Biochemist: What is the target, and where does the binder sit on it?

Structural biologist: It is a bacterial response regulator, possibly just one domain. The binder, a nanobody, covers a patch of helices and neighboring loops. Every structure and binding outcome here is computed, with nothing measured.

Biochemist: Here is the target sequence: MPGAFRILLIEDEPVIRELVRSMLSDDQVTVETAATGTEGLKLARTQSWDLILLDVVLPQLDGISICRLLKADASTKAIPLHMLTAKARKADVDVALKAGADGYIHKPFRGSELMELVQRLRAAPRP

And the starting nanobody: DVQLVESGGGLVQPGGSLRLSCAASESDIRFYSMAWYRQGPGEQRELVAVIYANGDTDYADSVKGRFTISRDNAKNMVYLLMSNLRPEDTAVYYCNRVLGDPWGQGTQVTVSS

Numbering sequentially along each chain, with no antibody scheme, what meets what?

Structural biologist: The target offers hydrophobic I64 and V95, acidic D62 and D92, and basic R68, K87, R89 and K98. The binder's CDR1 lies by D62, its CDR2 by R68, and its CDR3 by K87 and D92, while its framework covers A91 to V95. Swaps are always at binder positions, and the residues they touch are the target's. Each candidate is compared with the working design, the best so far.

Biochemist: The first candidate has F to W at position 31, D to W at position 56 and D to W at position 58. F31 rests on Q60, both aspartates form salt bridges with R68, and D58 also touches K98. Is it an improvement?

Structural biologist: No, it is a predicted step backward, with no reliable pose. Losing both partners of R68 is a plausible cause, but the swaps cannot be separated.

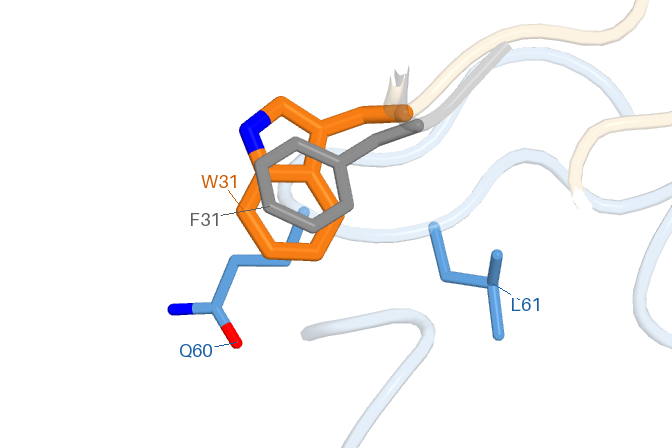
F to W at position 31, overlaid on the earlier pose near Q60 and L61, with the old side chain gray, the new one orange and target residues blue. Dashes in these pictures mark polar contacts in a single prediction; the discussion ignores those that don't recur across predictions.

Biochemist: Take F to G at position 31 alone. Besides touching Q60, this CDR1 residue makes a backbone-to-backbone hydrogen bond with D62. Would the swap help or hurt?

Structural biologist: It is predicted to help, and it enters the working design. The Q60 contact goes, but the hydrogen bond needs no side chain and stays. Glycine's flexibility may let the loop settle more comfortably.

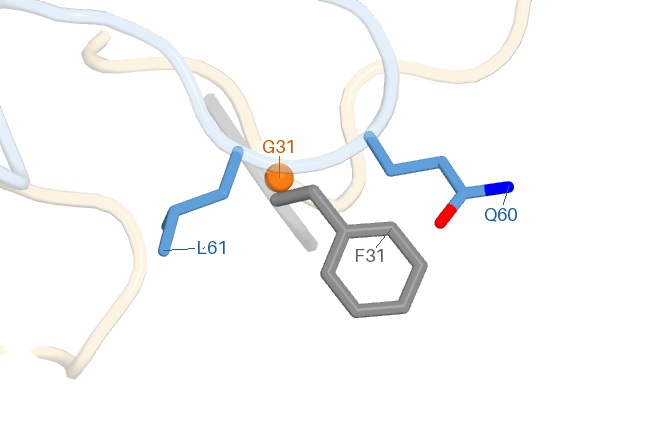
F to G at position 31, near Q60 and L61.

Biochemist: Next come S to R at position 33, N to L at position 54 and D to E at position 56. S33 hydrogen-bonds to D62 and S65 and touches I64, N54 lies on L69, and D56 pairs with R68. Where does this candidate stand?

Structural biologist: Far behind in the predictions, without a trustworthy pose. Arginine may be too long for the serine's space, though any of the swaps could contribute.

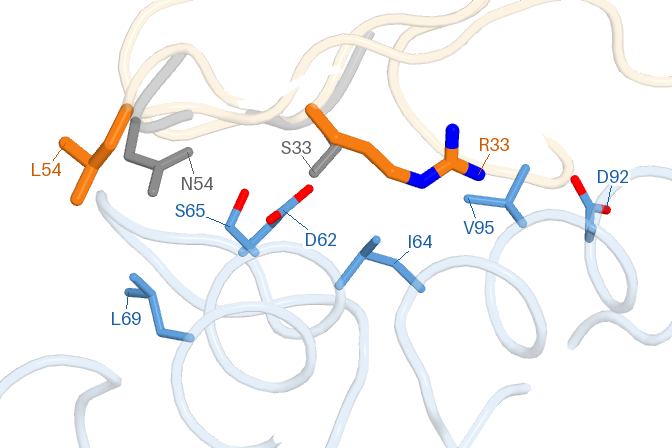
S to R at position 33 and N to L at position 54, overlaid on the earlier pose near D62, I64, S65 and L69.

Biochemist: V98, in CDR3, sits against I64 and V95. Is V to W at position 98 worse?

Structural biologist: Yes, it is predicted to be much worse, and its placement is uncertain. The indole is hydrophobic but probably too bulky for this spot.

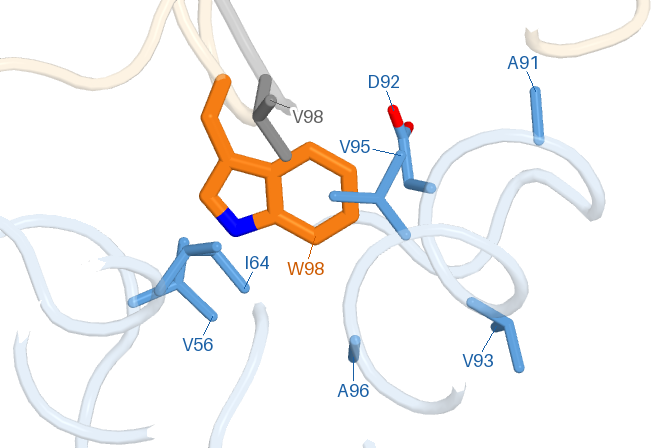
V to W at position 98, near V56, I64, D92 and V95.

Biochemist: Y52, in CDR2, lies against I64, R68 and A99. Is Y to R at position 52 an improvement?

Structural biologist: No, it is a large predicted step backward, and no convincing pose emerges. It would put positive charge beside R68 and remove a ring that covers nonpolar surface.

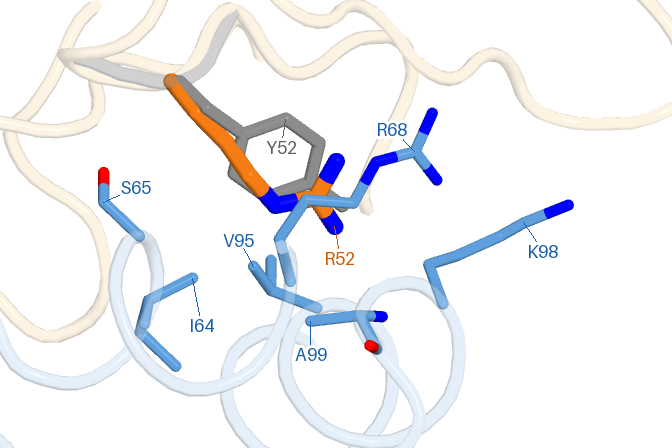
Y to R at position 52, overlaid on the earlier pose near I64, R68 and A99.

Biochemist: Would the opposite charge at that same site, Y to E at position 52, help or hurt?

Structural biologist: It is predicted to hurt badly, again with no dependable pose. Glutamate could in principle pair with R68, so charge repulsion is unlikely to be the whole story.

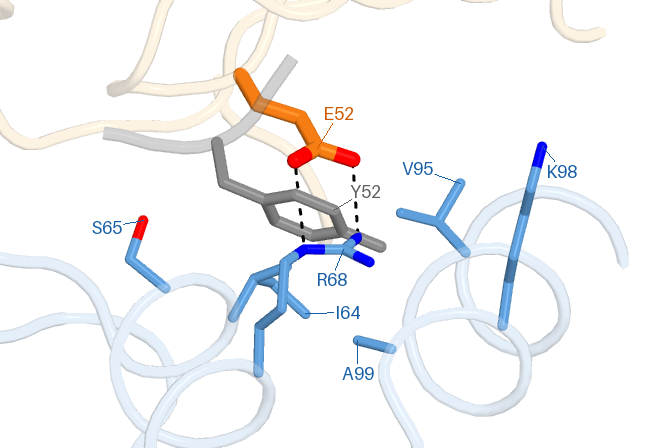
Y to E at position 52, near I64, R68 and A99.

Biochemist: And where does the uncharged Y to Q at position 52 stand?

Structural biologist: Also far behind in the predictions, and unreliably placed. Positive, negative and neutral replacements all lose, which suggests that the tyrosine's broad aromatic face is what matters.

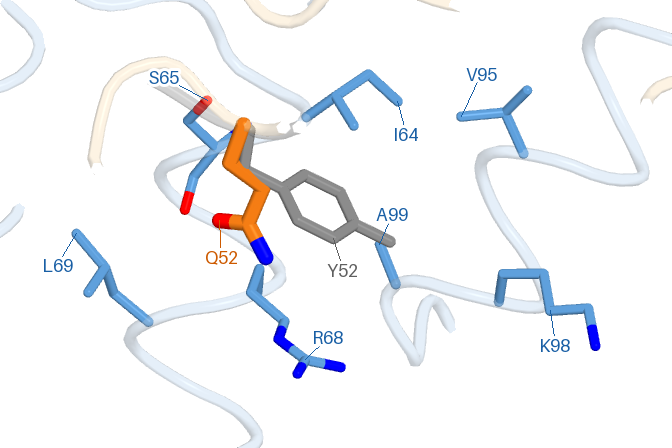
Y to Q at position 52, overlaid on the earlier pose near I64, R68 and A99.

Biochemist: N54, also in CDR2, touches L69. Is N to F at position 54 worse?

Structural biologist: No, it is predicted to be better, and it is carried forward. The ring reaches L61 and S65 as well as L69, and covering the leucines probably suits it better than a polar amide. Elsewhere, the binder's Y37 and V50 meet V95, while its D101 loses a salt bridge with K87.

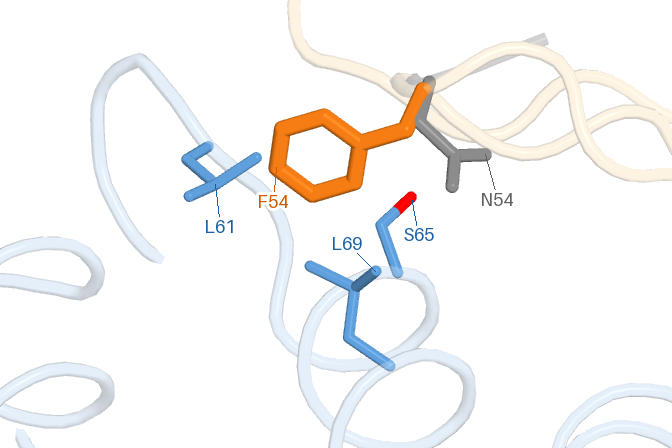
N to F at position 54, near L61, S65 and L69.

Biochemist: G100, in CDR3, only grazes K87, R89 and D92. Is G to N at position 100 an improvement?

Structural biologist: Yes, a predicted improvement, and the working design takes it. The asparagine merely brushes R89, so the benefit may be indirect: the binder's D101 gains a salt bridge with R89, its L99 regains contact with D92 and its Y32 meets D62, although some other contacts lapse.

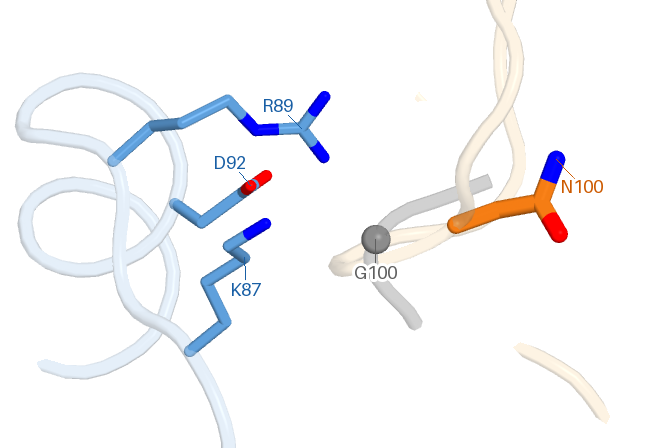
G to N at position 100, near K87, R89 and D92.

Biochemist: Would S to A at position 33 help or hurt, given the serine's hydrogen bonds to D62 and S65?

Structural biologist: Neither, really: predicted binding is about the same, so serine stays. Alanine keeps the backbone bond to D62 and the contact with I64, so the hydroxyl seems dispensable.

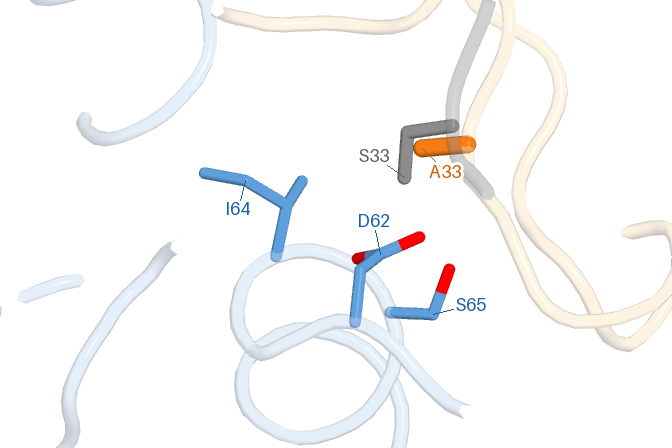
S to A at position 33, near D62, I64 and S65.

Biochemist: Now combine S to A at position 33 with F to I at position 54 and L to F at position 99. F54 spans L61, S65 and L69, and L99 touches V56 and D92. Where does that stand?

Structural biologist: Level with the working design in the predictions, so it is not adopted. A33 behaves as before, and I54 touches only L69, while F99 adds I64, T85, K87 and a backbone bond to D92. Gains and losses may cancel.

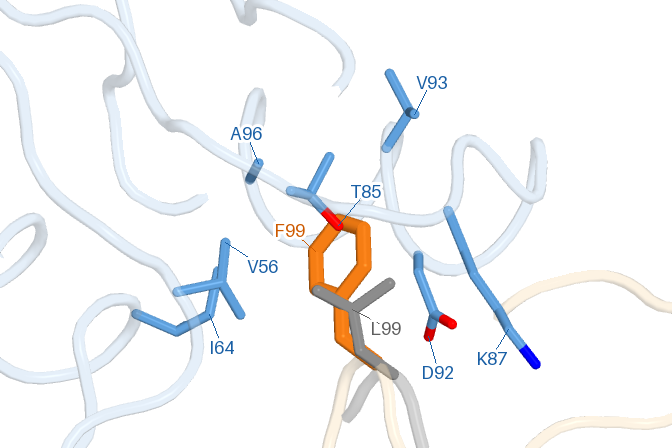
L to F at position 99, near V56, I64, T85, K87 and D92.

Biochemist: Back to the valine against I64 and V95. Is V to L at position 98 worse?

Structural biologist: No, it is predicted to be equivalent, and valine stays. Leucine keeps both contacts and adds V56 and D92, while the binder's S33 loses touch with I64. A modestly larger aliphatic group apparently fits without adding anything overall.

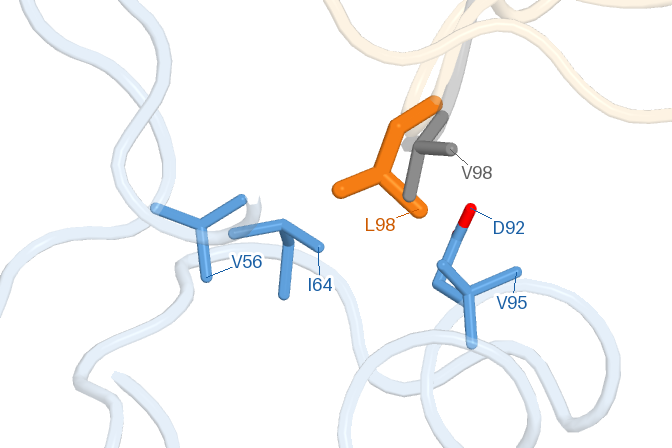
V to L at position 98, near V56, I64, D92 and V95.

Biochemist: D58 pairs with R68 and touches K98. Is D to W at position 58, on its own, an improvement?

Structural biologist: No, it is a big step backward in the predictions. Tryptophan still touches K98, but the salt bridge goes, as does the backbone bond from the binder's Y59 to K98. A new backbone bond from its T57 to R68 seems poor compensation for losing an acid between basic residues.

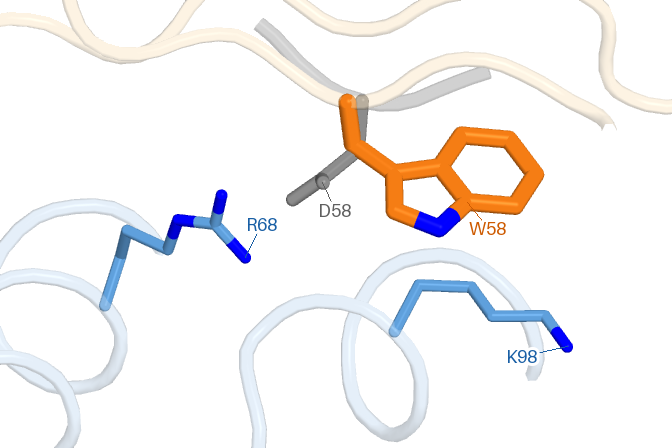
D to W at position 58, near R68 and K98.

Biochemist: Consider Y to R at position 52, A to K at position 53 and D to I at position 58. Y52 covers I64, S65, R68 and A99, the A53 backbone bonds to S65, and D58 pairs with R68. Help or hurt?

Structural biologist: They are predicted to hurt greatly, leaving no credible pose. CDR2 becomes more positive opposite R68 and K98. The tyrosine swap was already damaging alone, so little can be inferred about the others.

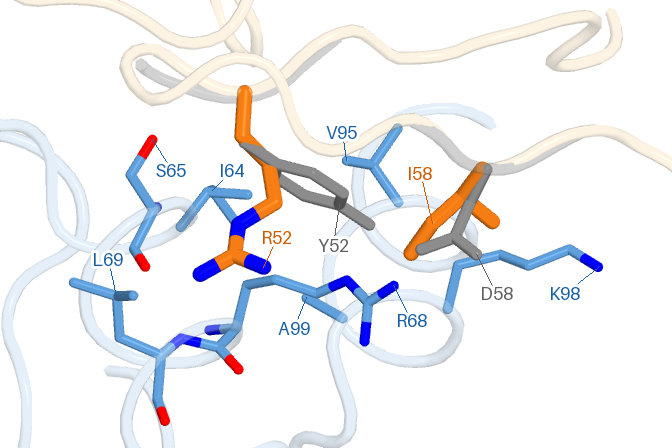
Y to R at position 52 and D to I at position 58, overlaid on the earlier pose near I64, R68 and K98.

Biochemist: Where does S to K at position 33 stand, replacing the serine beside D62, I64 and S65?

Structural biologist: Far behind in the predictions, with no settled pose. Although D62 offers an opposite charge, lysine probably lacks room.

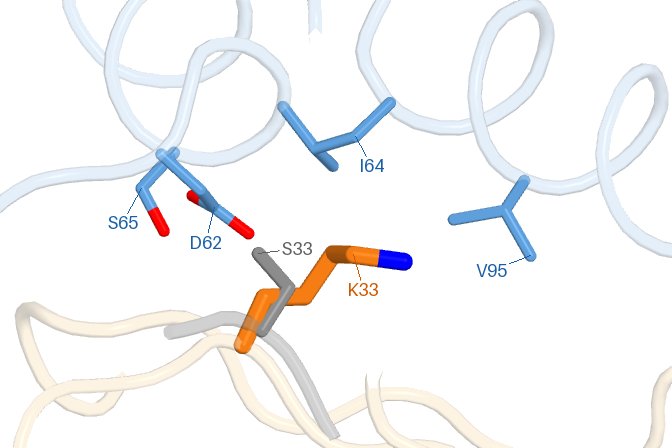
S to K at position 33, overlaid on the earlier pose near D62, I64 and S65.

Biochemist: Is S to I at position 33, among those same neighbors, worse?

Structural biologist: Yes, it is predicted to be worse. Isoleucine keeps the backbone bond to D62 and presses against D62 and I64, but loses the hydroxyl's bonds. Alanine loses those without penalty, so bulk is the likelier problem.

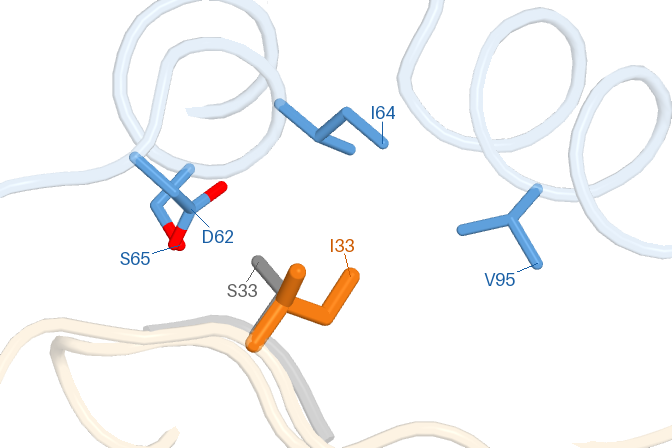
S to I at position 33, near D62, I64 and S65.

Biochemist: Next are F to V at position 54, Y to R at position 59 and N to Q at position 100. F54 covers L61, S65 and L69, the Y59 backbone bonds to K98, and N100 skims R89. An improvement?

Structural biologist: No, a large predicted step backward. V54 touches only L69, R59 keeps the backbone bond, and Q100 grazes V57 and R89. The binder's Y32 also loses Q60 and D62. Reduced packing and a positive charge near K98 may contribute, but the contacts single out no swap.

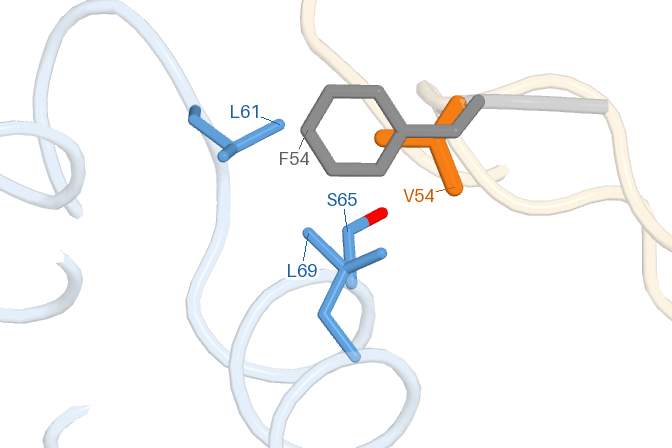
F to V at position 54, near L61, S65 and L69.

Biochemist: What about R to N at position 30, L to A at position 99 and D to E at position 101? R30 just reaches Q60, L99 touches V56 and D92, and D101 pairs with R89. Would they help or hurt?

Structural biologist: They are predicted to help, and all join the working design. N30 makes no lasting contact, and A99 trades packing for a backbone bond to D92. E101 lies against K87, forms a salt bridge with it and makes a backbone bond to R89. The binder's framework also gains contacts with A91, V95 and K98. A smaller side chain and a longer acid may seat CDR3 better, but the credit cannot be divided.

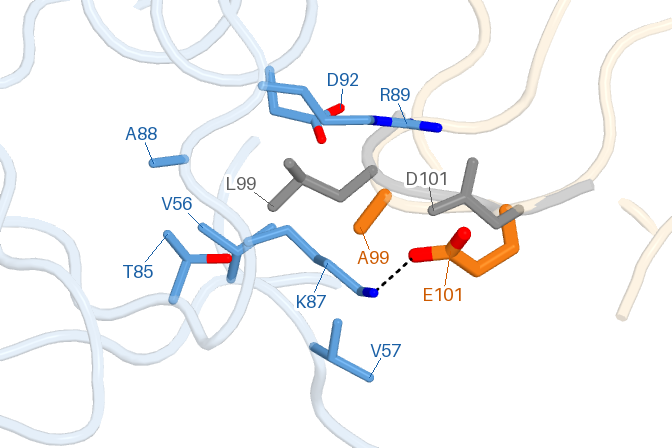
L to A at position 99 and D to E at position 101, near V56, K87, R89 and D92.

Biochemist: Where does V to R at position 98 stand, replacing the contact with I64 and V95?

Structural biologist: Far behind in the predictions, and no firm pose is found. A long, charged side chain probably suits this compact hydrophobic site poorly.

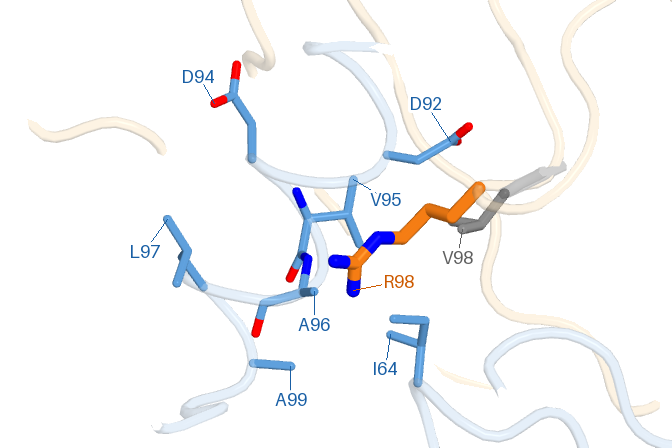
V to R at position 98, overlaid on the earlier pose near I64, D92 and V95.

Biochemist: So which design is best overall?

Structural biologist: The working design with N30, G31, F54, A99, N100 and E101. It is predicted to bind far better than the start, with a confidently modelled interface. Its sequence is: DVQLVESGGGLVQPGGSLRLSCAASESDINGYSMAWYRQGPGEQRELVAVIYAFGDTDYADSVKGRFTISRDNAKNMVYLLMSNLRPEDTAVYYCNRVANEPWGQGTQVTVSS

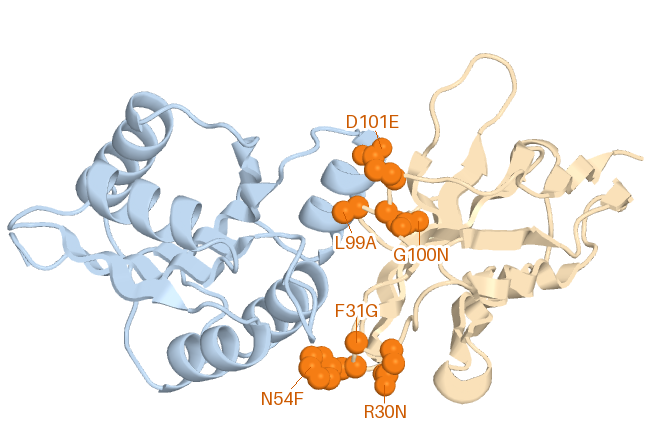
The whole final complex, with the target pale blue, the binder pale orange and side chains that differ from the start as orange spheres.

Biochemist: What does this target want from a binder?

Structural biologist: The predictions favor a hydrophobic center around the target's I64 and V95, supplied by the binder's Y52 and a valine or leucine at position 98, with framework Y37, L47 and W103 alongside. Position 33 should stay small, serine or alanine, and phenylalanine at position 54 suits the target's L61 and L69. At position 31, glycine's backbone bond to D62 is enough.

Around that center, they favor acids facing the target's basic residues: D56 and D58 at R68, and E101 at K87, with the clearest evidence for D58. Asparagine is preferred to glycine at position 100, while A99 and E101 are supported only as part of a combination.

They disfavor bulk at position 33, tryptophan or arginine at position 98, charged or amide replacements for Y52, and giving up the acid at position 58. Extra contacts alone do not ensure better predicted binding.